Substitutions in an antibody Fv modelled against SsgA

The binder, an antibody Fv, covered a surface of β-strands and adjoining loops on the sporulation and cell division protein SsgA. The strands presented several arginines among threonines, acidic residues and a few nonpolar side chains. One loop contributed a threonine and a glycine, and another a proline, an aspartate and a threonine.

Target sequence: MRPSKVAITGLPVQLLLSPGAVLMPLRMDLAYDPGDPYAVRVLFTYPDTRRTVEWIMGRDLLAAGMAEPAGEGDVRIWPARTAARDAVHIRLSGLTGTALFEAPAEEIAAFLRATEAVVPSGTESRHLDMGALLTHLLAEG

Starting Fv sequence: VH: QVQLVQSGAEVKKPGASVKVSCKASGYTFDSQLANWVRQAPGQGLEWMGEINNKVDLPYYDEKFQGRVTMTRDTSISTAYMELSRLRSDDTAVYYCARYDNSKGKLREYWGQGTTVTVSS VL: DIQMTQSPSFLSASVGDRVTITCRASQSVQSYLAWYQQKPEKAPKRLIYKASNLSSGVPSRFSGSGSGTEFTLTISSLQPEDFATYYCQQSLSPSLTFGQGTKLEIK

Binder residues carry the prefix H: (heavy chain) or L: (light chain), and target residues have no prefix. Numbering is sequential along each chain and follows no antibody scheme. All structures were predicted, and each effect came from comparing how the modelled interfaces were rated, so nothing was measured. Each mutant was built on, and compared with, the best design up to that point, called the incumbent.

(1) The double substitution H:E50W/H:Y99K altered the surroundings of the target's R50. In the starting design, H:E50 in CDR-H2 formed salt bridges with R27 and R50, and H:Y99 in CDR-H3 lay against R50. Predicted affinity decreased, and the starting design remained the incumbent. The mutant could not be placed reliably on the target, so its contacts were unknown. Removing a carboxylate and adding a lysine probably made this region less hospitable to arginine, although the bulk of tryptophan may also have mattered.

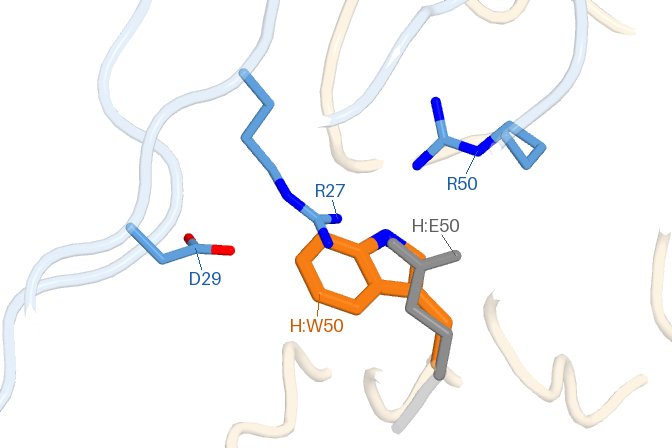
H:E50W, with the mutant laid onto the earlier design's pose, is shown near R27, D29 and R50 (old side chain gray, new side chain orange, target residues blue). Only one of the repeated predictions is pictured each time, with dashes for its possible hydrogen bonds; only those that persist from model to model count as bonds in the text.

(2) L:Y32Q replaced a CDR-L1 tyrosine that rested against P25, P47 and D48. The substitution was predicted to weaken binding and was not kept. No dependable bound arrangement emerged. Aromatic rings pack well against proline, and a flexible, polar glutamine was probably a poor substitute for that broad surface.

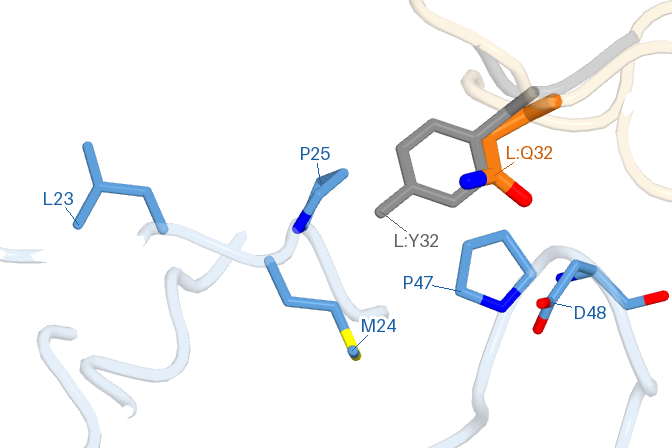
L:Y32Q is shown with target residues L23, M24, P25, P47 and D48.

(3) H:Q32P/L:S91V changed a CDR-H1 glutamine with no consistent target contact and a CDR-L3 serine that hydrogen-bonded to the backbone of P47. Predicted affinity was higher, and this mutant became the incumbent. H:P32 now sat against T52, whereas L:V91 lacked the hydrogen bond and only grazed P47 and R50. Elsewhere, H:S31 gained a hydrogen bond to the R50 backbone, and the salt bridge between H:K54 and E54 was lost. Proline may have held CDR-H1 in a shape suited to the target strand, but neither substitution was tested alone.

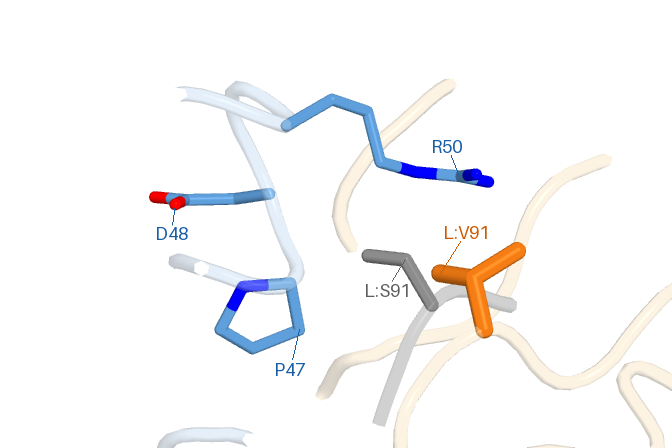
L:S91V is shown with target residues P47, D48 and R50.

(4) In L:P94Q, glutamine took the place of a CDR-L3 proline that contacted G10 and R27. Predicted binding was essentially unchanged, and the incumbent was retained. The glutamine lay against G10 and hydrogen-bonded to its backbone, but the R27 contact disappeared, as did packing between H:N101 and T49. The new hydrogen bond may simply have offset these losses.

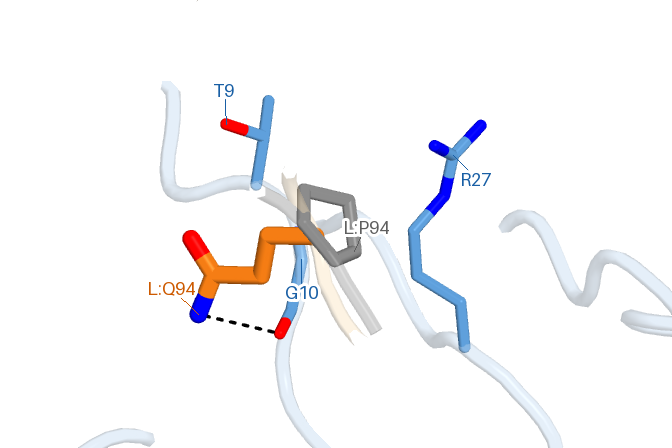
L:P94Q is shown with target residues T9, G10 and R27.

(5) L:L92M exchanged the CDR-L3 leucine lying against P25 for methionine. Predicted affinity stayed about the same, so the substitution was not carried forward. Methionine preserved the P25 contact, suggesting that either nonpolar side chain could cover this proline. The model also added packing of H:L33 against T52 and H:Y59 against R27, and a hydrogen bond from the H:P58 backbone to T9, yet these brought no evident benefit.

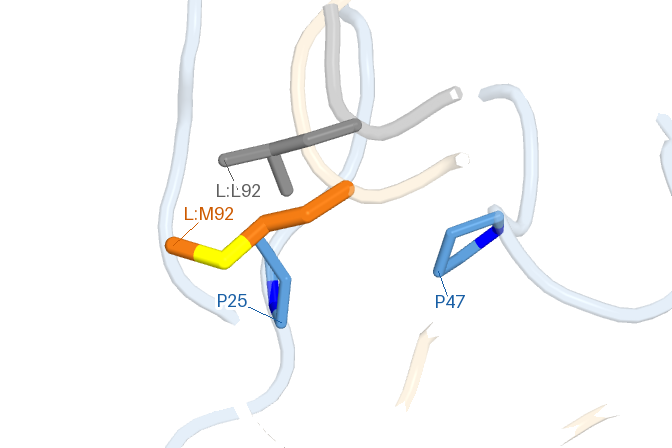
L:L92M is shown with target residues P25 and P47.

(6) H:L33D/H:Y59N introduced small polar side chains at a CDR-H1 leucine that contacted R50 and a CDR-H2 tyrosine that covered T9 and G10. The pair was predicted to destabilize the complex severely and was discarded. The position of the Fv was too uncertain for contacts to be assigned. Aspartate can pair with arginine, but here it may have sacrificed nonpolar packing and been costly to bury. The share due to H:Y59N could not be separated.

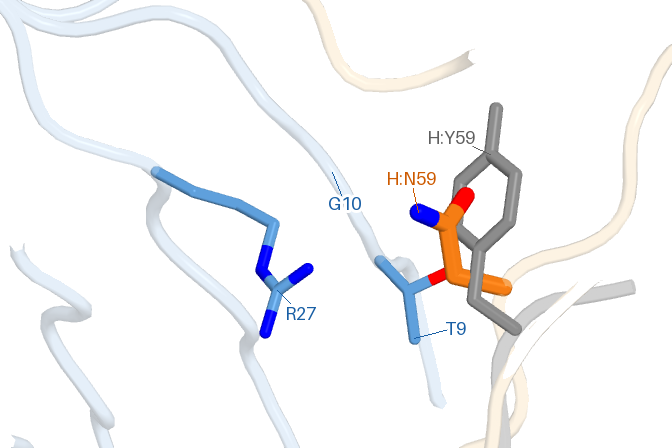
H:Y59N is shown with target residues T9, G10 and R27.

(7) H:L57K/H:Y99T replaced the CDR-H2 leucine that touched T9 and D29, together with the tyrosine beside R50. Predicted affinity decreased sharply, leaving the incumbent in place. The modelled binding mode was unreliable and gave no evidence that lysine paired with D29. Threonine was probably too short to cover R50 as a ring did, and the added positive charge may have been unwelcome on an arginine-rich surface.

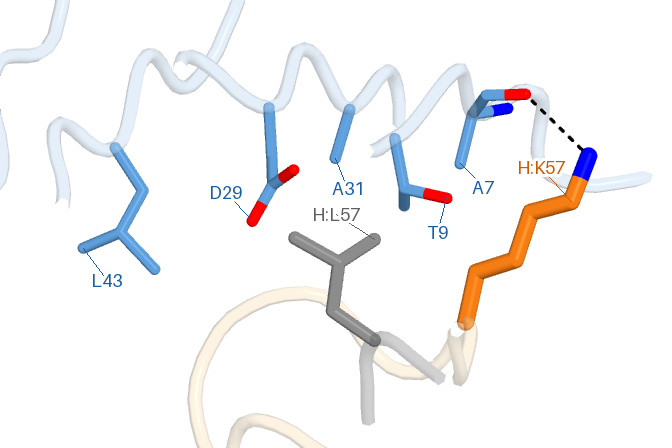
H:L57K is shown with target residues A7, T9, D29, A31 and L43.

(8) H:L106K/L:Q30E placed charges at two lightly engaged positions: H:L106 in CDR-H3 brushed D48, and L:Q30 in CDR-L1 just reached P25. Predicted binding was greatly reduced, and neither substitution was kept. No well-defined complex was obtained, and the marginal original contacts did not explain so large an effect. One possibility was that a new charge lost access to water without finding a partner.

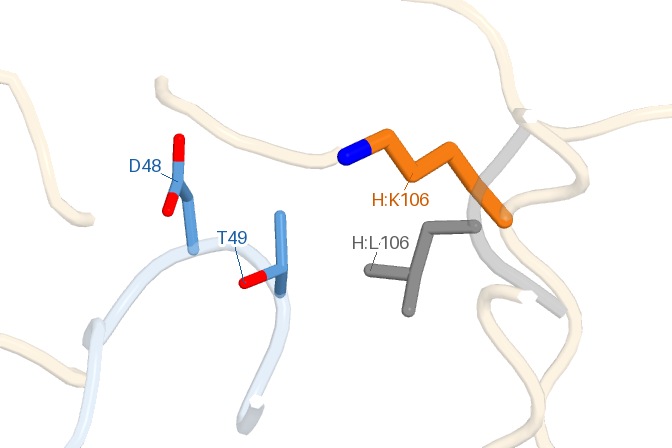
H:L106K, with the mutant laid onto the earlier design's pose, is shown near target residues D48 and T49.

(9) Both positions in H:S31D/L:L96N bordered R50. H:S31 lay against it and hydrogen-bonded to its backbone, while L:L96 in CDR-L3 made glancing contact. The mutant had a much lower predicted affinity and was set aside. Its contacts could not be determined with confidence. Unlike serine, a charged aspartate side chain cannot donate a hydrogen bond, which may have broken the link to the backbone, and asparagine may have removed useful nonpolar surface.

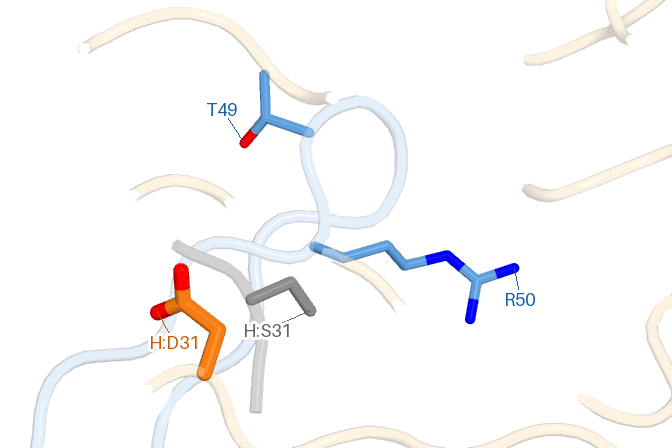
H:S31D is shown with target residues T49 and R50.

(10) H:Y59T/L:P94A put smaller residues in place of the tyrosine over T9 and G10 and the proline against G10 and R27. Together they were predicted to strengthen binding, and both entered the incumbent. H:T59 only skimmed T9 and R27, and L:A94 scarcely reached G10, so the contacts did not account for the gain. Less bulk near this loop may have let the rest of the Fv settle better, though the two contributions were not isolated.

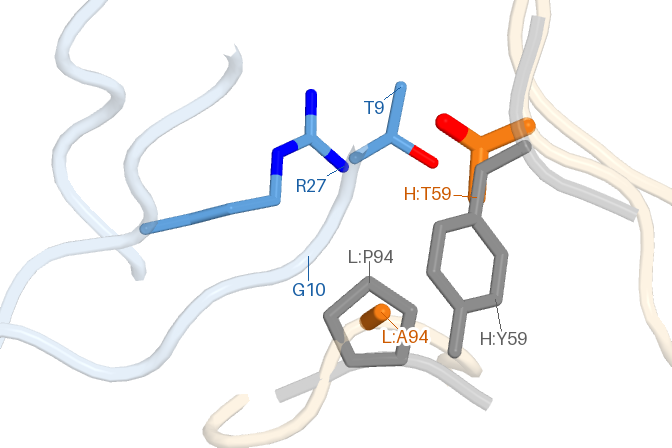
H:Y59T and L:P94A are shown with target residues T9, G10 and R27.

(11) H:N53V changed a CDR-H2 asparagine that made no persistent contact with the target. Predicted affinity increased, making this mutant the new incumbent. Valine did not engage the target consistently either, so direct contacts offered no explanation. Its β-branched side chain may have steadied the loop that carried H:K54, H:V55 and H:L57.

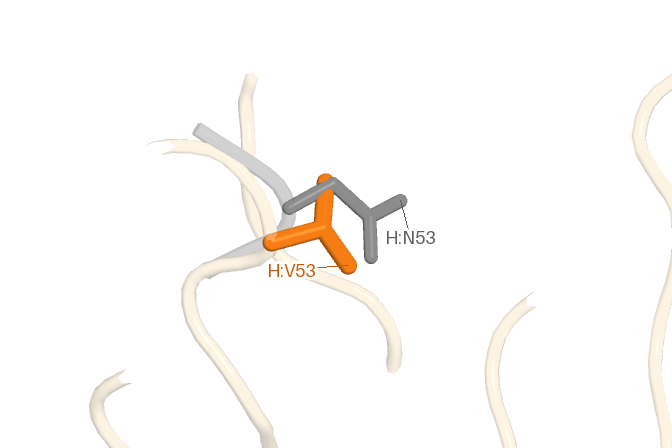
H:N53V is shown, with no target residue close enough to be drawn.

(12) H:Y99H/H:K105L altered two CDR-H3 residues, the tyrosine against R50 and a lysine with no stable target contact. There was no appreciable change in predicted binding, and the incumbent stood. Histidine maintained the packing with R50, H:L105 remained unengaged, and H:S31 gained packing against R50. A smaller aromatic ring thus appeared adequate at H:99, at least alongside H:K105L.

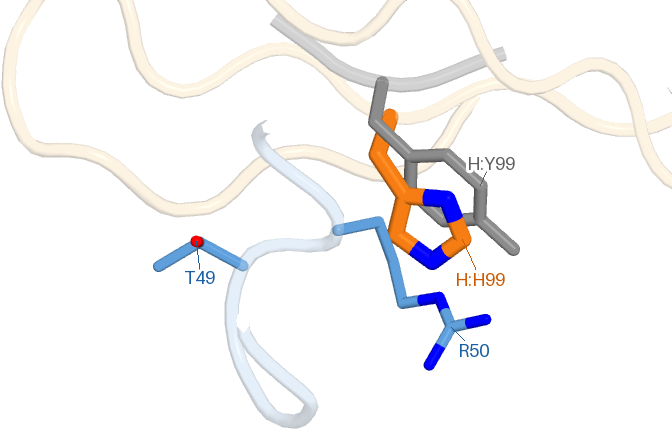
H:Y99H is shown with target residues T49 and R50.

(13) L:Q30Y/L:L96F introduced aromatic rings at a glutamine and a leucine that, in this incumbent, rested against P25 and R50, respectively. Predicted affinity was far lower, and the mutant was dropped. L:Y30 still contacted P25, but L:F96 lay against R27 instead of R50. Packing of H:L106 with T49 and of L:A94 with G10 was lost, and the framework residue L:R46 came close to the like-charged R50. New contacts also appeared, with L:Y32 hydrogen-bonding to the P25 backbone and H:S31 meeting R50. The added bulk at one or both positions had probably shifted the Fv into a less favorable fit.

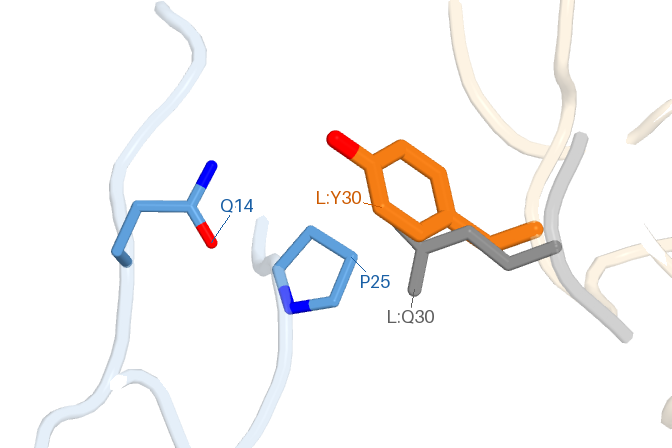
L:Q30Y is shown with target residues Q14 and P25.

(14) H:Y99R/L:L96K substituted basic residues for the tyrosine and leucine that both packed against R50. The substitutions were predicted to destabilize the complex strongly and were not adopted. H:R99 still touched R50 but brought a positive charge next to it, and L:K96 sat near both R27 and R50. Electrostatic repulsion was the likely cause, and added packing between H:S31 and R50 did not compensate.

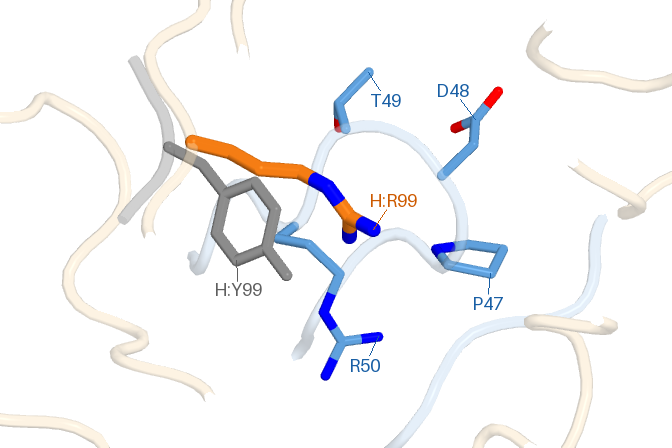
H:Y99R is shown with target residues P47, D48, T49 and R50.

The best design in the series was mutant 11, which carried H:Q32P/H:N53V/H:Y59T/L:S91V/L:P94A. Its predicted affinity was far higher than that of the starting design.

Final Fv sequence: VH: QVQLVQSGAEVKKPGASVKVSCKASGYTFDSPLANWVRQAPGQGLEWMGEINVKVDLPTYDEKFQGRVTMTRDTSISTAYMELSRLRSDDTAVYYCARYDNSKGKLREYWGQGTTVTVSS VL: DIQMTQSPSFLSASVGDRVTITCRASQSVQSYLAWYQQKPEKAPKRLIYKASNLSSGVPSRFSGSGSGTEFTLTISSLQPEDFATYYCQQVLSASLTFGQGTKLEIK

Its interface was modelled with confidence. In that model H:T59 hydrogen-bonded to T9, H:N101 hydrogen-bonded to the T49 backbone, and the salt bridge between H:K54 and E54 was present.

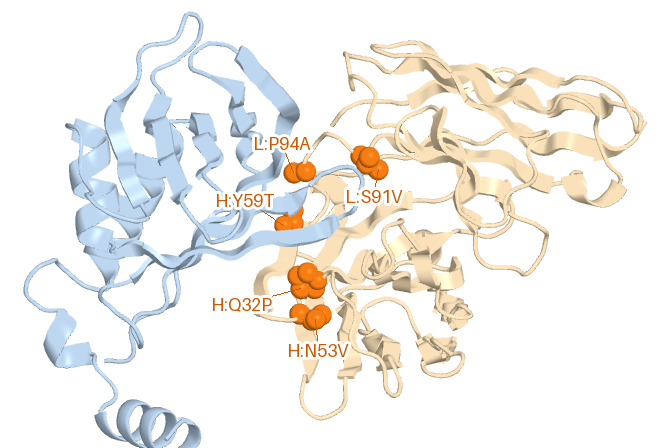
The whole final complex is shown with the target in pale blue, the binder in pale orange and the side chains that differ from the start as orange spheres.

Overall, the predictions favored a binder organized around R50. They supported an acidic side chain at H:50 to pair with R27 and R50, an aromatic ring at H:99, leucine-sized nonpolar residues at H:33 and L:96, and a small hydrogen-bond donor at H:31. These preferences rested on modelled contacts and double mutants, so each remained tentative. Near P25 and P47, single substitutions favored tyrosine over glutamine at L:32 and allowed either leucine or methionine at L:92.

Beside T9 and G10, the predictions favored the compact pair H:T59 and L:A94, with leucine retained at H:57. They also favored H:P32 together with L:V91, and valine at H:53 outside the contact surface. The changes to avoid, on the same computed evidence, were positive charge near R27 and R50, charged or polar replacements for the interface leucines, and combined extra bulk at L:30 and L:96. Extra negative charge was no general route to higher predicted affinity on this arginine-rich surface, since every mutant that added an acidic residue fared much worse.